Designing a helical minibinder against Cse2/CasB

How does a small protein hold on to a surface that is partly oily and partly charged? This site on Cse2/CasB, a type I-E CRISPR-associated protein from unclassified Syntrophobacteraceae, mixes aromatic and aliphatic side chains with glutamates, lysine and arginine, mostly on helices. A binder has to cover nonpolar surface without stranding polar groups away from water.

The target sequence: MAIRQQFEKLSSGYKAAFRRAASPRDLVEIPGAYRLIPKEENLHAGWQRVLFLLPYITHAENKRLGAALAVKIKEQRLFQVIRSDAPTDLIHLRRICQYASPQADWQMVGEMLFYWGKGQKTRLVEDYLNALRRQSSSTDFTD

The starting binder, 67 residues long: DDDDDDLNTIASIAAFIYYMYRRRRRLERGEPVGRLSSAEIREFHRLFRQGLSPEEAYDAVLRARRQ

This is the structural model for those sequences.
Amino acid sequence: MAIRQQFEKLSSGYKAAFRRAASPRDLVEIPGAYRLIPKEENLHAGWQRVLFLLPYITHAENKRLGAALAVKIKEQRLFQVIRSDAPTDLIHLRRICQYASPQADWQMVGEMLFYWGKGQKTRLVEDYLNALRRQSSSTDFTD
Amino acid sequence: DDDDDDLNTIASIAAFIYYMYRRRRRLERGEPVGRLSSAEIREFHRLFRQGLSPEEAYDAVLRARRQ
């Protein structure tokens, strides 16, 4: 009973508070972020990255983010992410996701953000480019 | 109405965080680890809104999956 009422008090400001974070580390100043992680955990960089970007994903089971972005996002915008260092890379990616509302598997996206690094960027680009190639084949069909 | 959407978003993030915490930290003997399905996420939300803790809700969802 009491725990539910505490969560409800916090939820009214959730969207506004998380939007005010300019980078993942700004989340350490937001009390609501600490209520979402286990008591035994610190709000370390992995959780910061998840909370920073995961709210802007629309869940689609088994869909990879790179493939989802290929629907709407031009290659030049994705390259801004790839060529940037932390935290600018994720700042760019969040803006892209806020614009595109990509339909991707949010457990897969969450794992990618938690372990975010050069390997994850490489997979993002590969998934994007492979999906883009498949779109080109589809548009080549007459009728 | 808006408060319900925020609570559902928070519940979804809590479900993911607890899933990752259990998966990552130690389930050496536990292991029943696959991703939650969309139906299981909806059930987690229902239990969480009823007042169960994230741990209680997660455990209940896994028990329902069990064979």

All structures here are models, so every effect on binding is a prediction rather than a measurement. Each mutant is built from the running best and compared with it. Edits always refer to binder residues.

What happens with S12→A and R49→L together? S12, in the first helix, rests against target W106, and R49, in the second, sits near the like charge of target R4. Predicted binding is essentially unchanged, and neither edit is kept. Alanine still meets W106, while leucine only grazes R4. Removing the apparent repulsion brings no net benefit in this pairing.

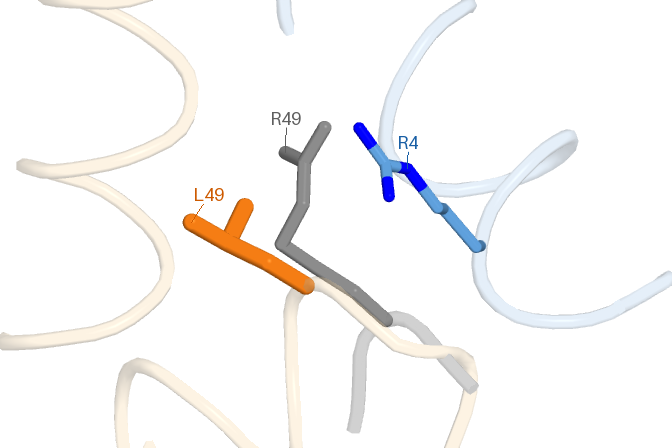
R49→L beside target R4, with the old side chain gray, the new one orange and target residues blue. Here and below, any dashes link polar atoms that lie close in one sampled model; the discussion ignores those that don't recur across predictions.

Is there room for I13→W in the first helix, where isoleucine lies against target P55? The calculation rates the mutant about level, so the start remains the running best. Tryptophan reaches target F18, L36, L54 and P55, while binder I17 trades target P38 for L51. A large ring apparently fits, but touching more residues need not mean better binding.

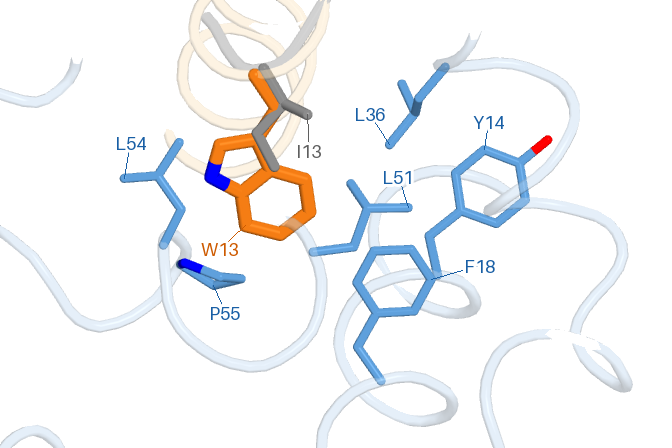
I13→W among target Y14, F18, L36, L51, L54 and P55.

How does the first helix respond to D6→E, F16→R and R24→E? D6 forms a salt bridge with target K15, F16 nestles among target V50, L54, Q107, G110 and E111, and R24 brushes target F114. The mutant is disfavored by the calculation and dropped. It has no reliable placement on the target. Replacing a well-surrounded ring with a charge is a plausible cause, though the three edits cannot be separated.

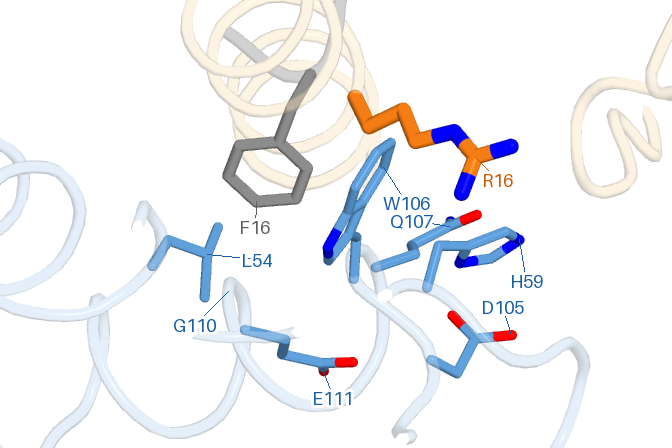
F16→R with target L54, H59, D105, W106, Q107, G110 and E111.

What about L7→M with M20→D, on the same helix? L7 lightly touches target E8 and S11, while M20 lies against target W47, F114 and Y115. Predicted affinity falls, and the pair is discarded. No dependable complex emerges. Aspartate would be costly to strip of water among aromatic rings, which makes it the likelier culprit.

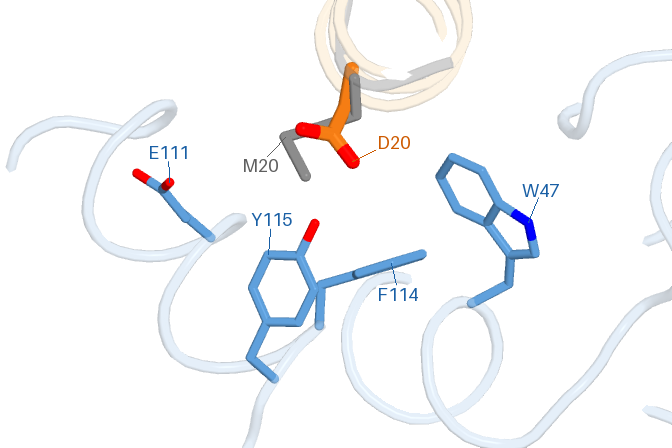
M20→D with target W47, E111, F114 and Y115.

Suppose the edits are I13→Y, M20→W and L36→H? I13 meets target P55, M20 meets that aromatic cluster, and binder L36, in a loop, hydrogen-bonds through its backbone to target Q107. This mutant is inferior by the score and is set aside, with its binding position uncertain. Since position 13 accepts tryptophan, crowding at position 20 seems a more likely explanation than bulk at 13, but nothing isolates it.

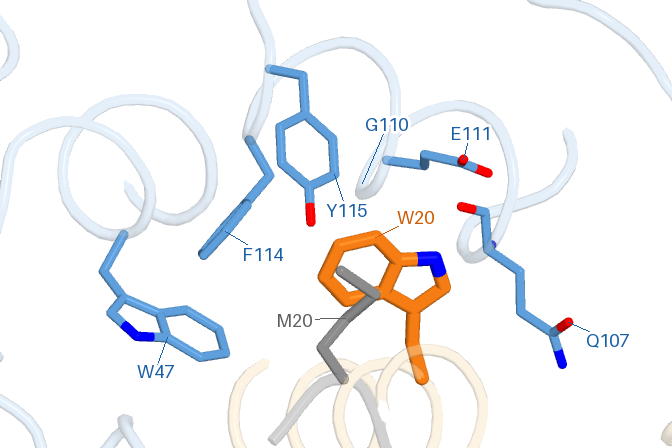
M20→W with target W47, Q107, G110, E111, F114 and Y115.

What does L36→Q do alone, at the loop residue whose backbone bonds to target Q107? Predicted binding stays about the same, and leucine remains. The hydrogen bond survives, as one might expect when the main chain makes it. Elsewhere, gains such as binder A14 meeting target F7 may offset losses such as the bond from binder Y19 to target E111.

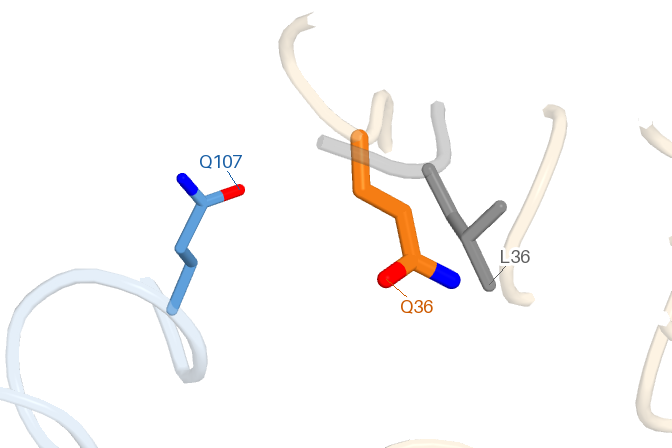
L36→Q beside target Q107.

How do I10→L, I41→F and Q50→S fare? I10, in the first helix, contacts target S11 and Y14. In the second helix, I41 contacts target W106 and Q50 skims target R4. Predicted affinity rises sharply, and this mutant becomes the running best. The leucine adds target L10 and L36 to its neighbors, the phenylalanine spans target H59, W106 and Q107, and the serine makes no lasting contact. Fuller nonpolar coverage at two separate patches probably helps, although no single edit can take the credit.

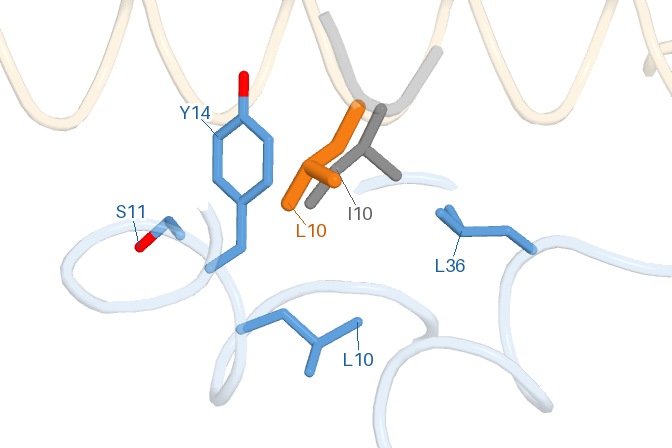
I10→L with target L10, S11, Y14 and L36.

What follows from F48→I in the second helix, where the ring now rests on target I3? The modelled interface improves greatly, and the edit is carried forward. Isoleucine itself has no consistent target contact in this model. However, binder P54 now reaches target I3, binder R35 reaches target M108, and binder R42 reaches target E61. The smaller side chain may let the rest of the binder settle more closely.

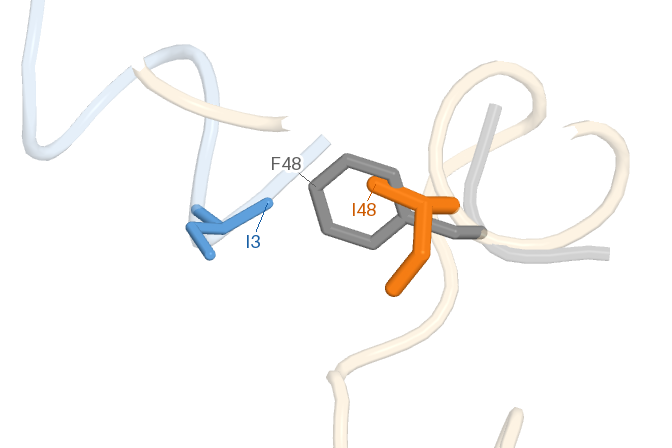
F48→I beside target I3.

What if D3→E, R23→E and F41→D are combined? In the first helix, D3 grazes target S11 and R23 forms a salt bridge with target E111, while F41 covers target H59, W106 and Q107. The calculation strongly disfavors the mutant, which is dropped without a trustworthy bound structure. Turning a salt bridge into a repulsion and exchanging an interface ring for a carboxylate could each do harm.

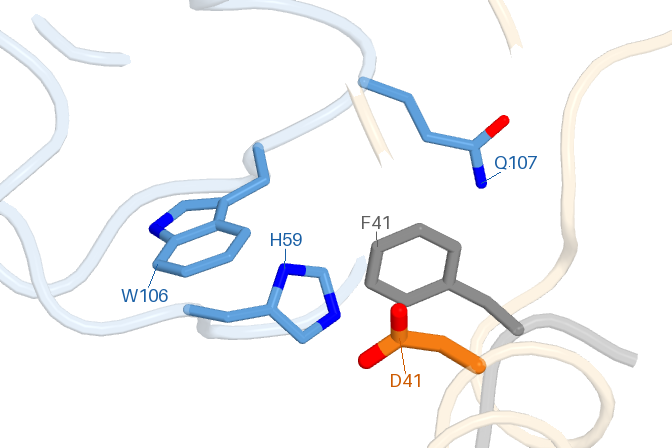
F41→D laid onto the earlier design's placement, with target H59, W106 and Q107.

How does A14→L go, where a first-helix methyl group touches target F7 and L36? Predicted binding is greatly reduced, so alanine stays. The mutant finds no convincing position on the target. Both side chains are nonpolar and comfortable in helices, which points to size: leucine probably holds the helix away from a surface it needs to lie close to.

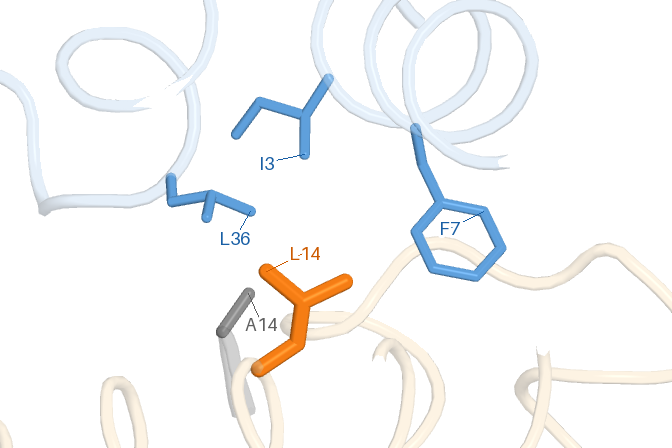
A14→L with target I3, F7 and L36.

What comes of D3→N, I17→V and Y21→W along the first helix? D3 is just within reach of target S11, I17 sits among target I37, W47, V50 and L51, and Y21 lies against target P38, E41 and W47. The score is about even, and the edits are not retained. Asparagine hydrogen-bonds to S11, and tryptophan adds contact with target E40 and a hydrogen bond to E41, but valine loses V50 and L51. The gains and losses may cancel.

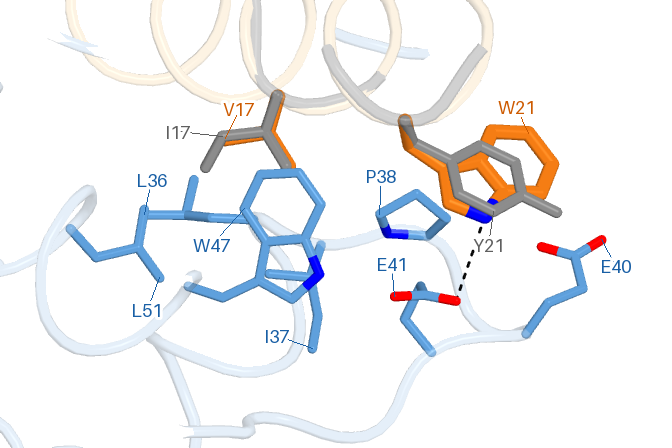
I17→V and Y21→W with target L36, I37, P38, E40, E41, W47 and L51.

And S12→G with Y19→Q? S12 leans on target W106, while Y19, further along the helix, now touches and hydrogen-bonds to target Q107. The mutant is superior by the score and becomes the running best. Both new residues make only faint contact with those partners, but binder D6 gains target S11, T9 gains target P55, and F16 regains target V50. Some contacts of binder D4 and L7 disappear. Less bulk may allow the helix to seat better, though either edit could be responsible.

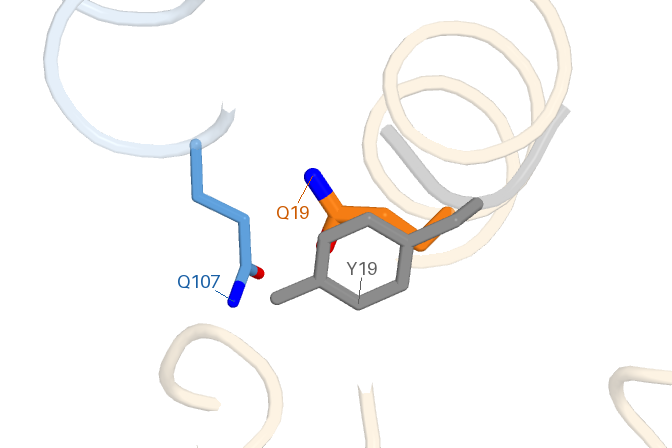
Y19→Q beside target Q107.

What does I13→K do, with isoleucine now against target L54 and P55? The modelled interface deteriorates severely, leaving no credible arrangement of the two proteins, and isoleucine is retained. Because the larger tryptophan is tolerated here, the likely problem is placing a charge in a nonpolar hollow.

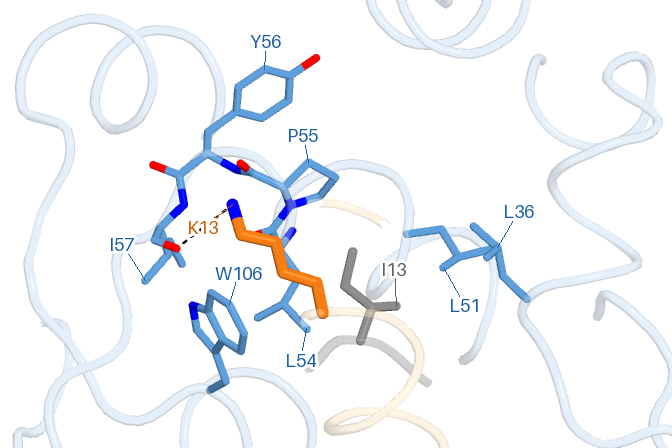
I13→K with target L36, L51, L54, P55, Y56, I57 and W106.

How does F16→M compare, replacing the ring set among target V50, L54, Q107, G110 and E111? Predicted affinity hardly moves, and phenylalanine stays. Methionine keeps only L54 and G110, while binder Q19 moves against target Q107. A flexible nonpolar chain seems sufficient, so aromaticity is probably not essential here.

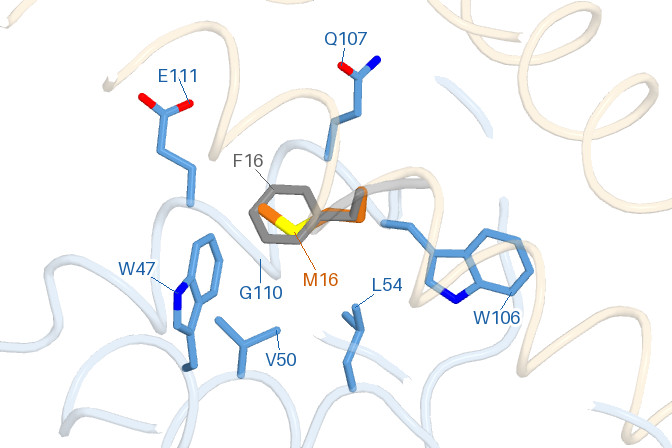
F16→M with target W47, V50, L54, W106, Q107, G110 and E111.

What about D1→N and L10→I? D1, at the binder's tip, has no regular partner, and binder L10 contacts target L10, S11, Y14 and L36. Predicted binding is effectively unchanged, and neither edit is adopted. Asparagine also stays clear of the target, while isoleucine keeps the same neighbors and adds F7. This hints that the earlier three-edit gain owes more to I41→F or Q50→S than to leucine.

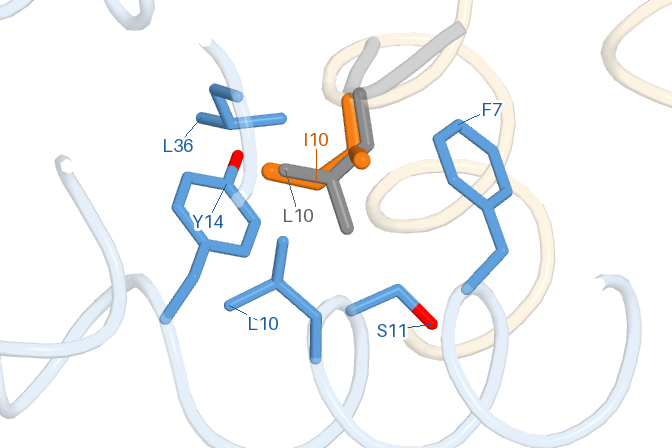
L10→I with target F7, L10, S11, Y14 and L36.

What is the effect of G12→A, where glycine only brushes target W106? Predicted affinity falls, so glycine is kept. The added methyl presses against W106, and binder F41 loses target H59, although binder D6 gains contact with target K15 and Q19 bonds to target Q107. Alanine usually stabilizes a helix better than glycine, but here even a small side chain may obstruct the fit. That would agree with alanine and serine performing alike earlier.

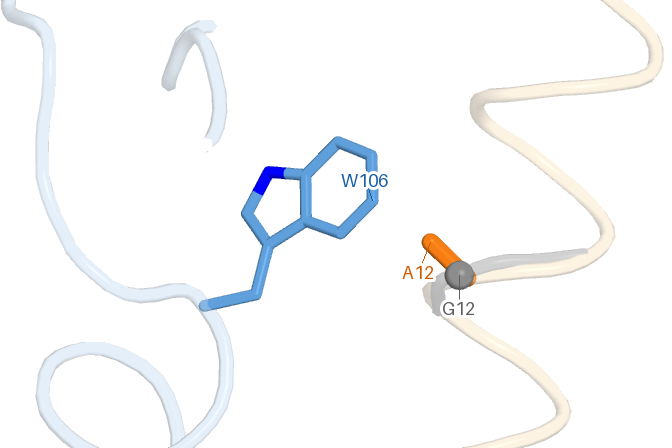
G12→A beside target W106.

What do N8→L, L36→K and P54→Q produce? N8, in the first helix, skims target W106, binder L36 makes its backbone bond to target Q107, and P54, in the third helix, touches target I3. The mutant is far inferior by the score and is dropped. Leucine still only grazes W106, and glutamine leaves I3 for a faint contact with target L36. Lysine forms a salt bridge with target E111, but the Q107 backbone bond and binder R23's bridge to E111 both vanish. The new ion pair may simply displace an existing one, though the blame cannot be assigned to one edit.

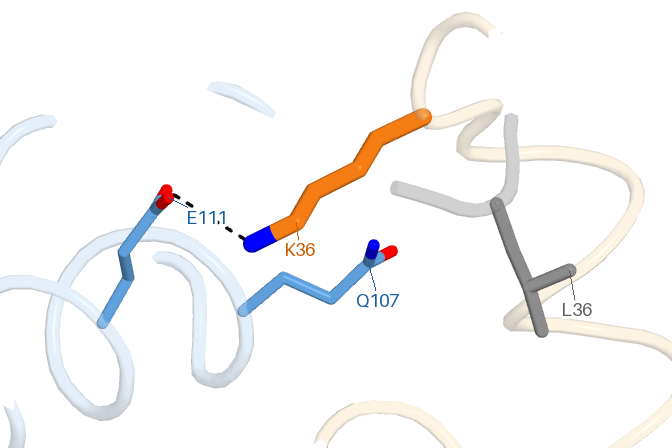
L36→K with target Q107 and E111.

The overall best carries I10→L, S12→G, Y19→Q, I41→F, F48→I and Q50→S, and its predicted binding is far better than that of the start.

Its sequence: DDDDDDLNTLAGIAAFIYQMYRRRRRLERGEPVGRLSSAEFREFHRLIRSGLSPEEAYDAVLRARRQ

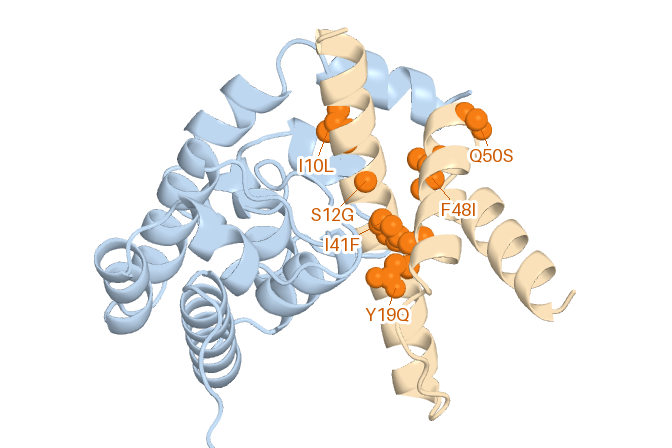
The whole final complex, with the target pale blue, the binder pale orange and side chains that differ from the start shown as orange spheres.

What, then, does this target want? The predictions favor a nonpolar face on the binder's first helix. That means leucine or isoleucine at 10 against target Y14, a hydrophobic residue at 13 against target L54 and P55, and phenylalanine or methionine at 16. Binder I17, M20 and Y21 continue that face around target W47. Beside these, the models prefer very small residues: glycine at 12 near target W106 and alanine at 14 near target F7.

On the second helix, the favored design has phenylalanine at 41 across target H59 and W106, and isoleucine rather than phenylalanine at 48, which touches target F7 in the final model. Polar contacts border this core. Binder D6 pairs with target K15, R23 and R35 with target E111, and R42 with target E61, while the backbone at binder position 36 bonds to target Q107.

The predictions argue against added bulk at 12 or 14 and against lysine at 13. Less directly, since those edits come in groups, they also discourage charges at 16, 20 and 41 and an acidic residue at 23, facing target E111.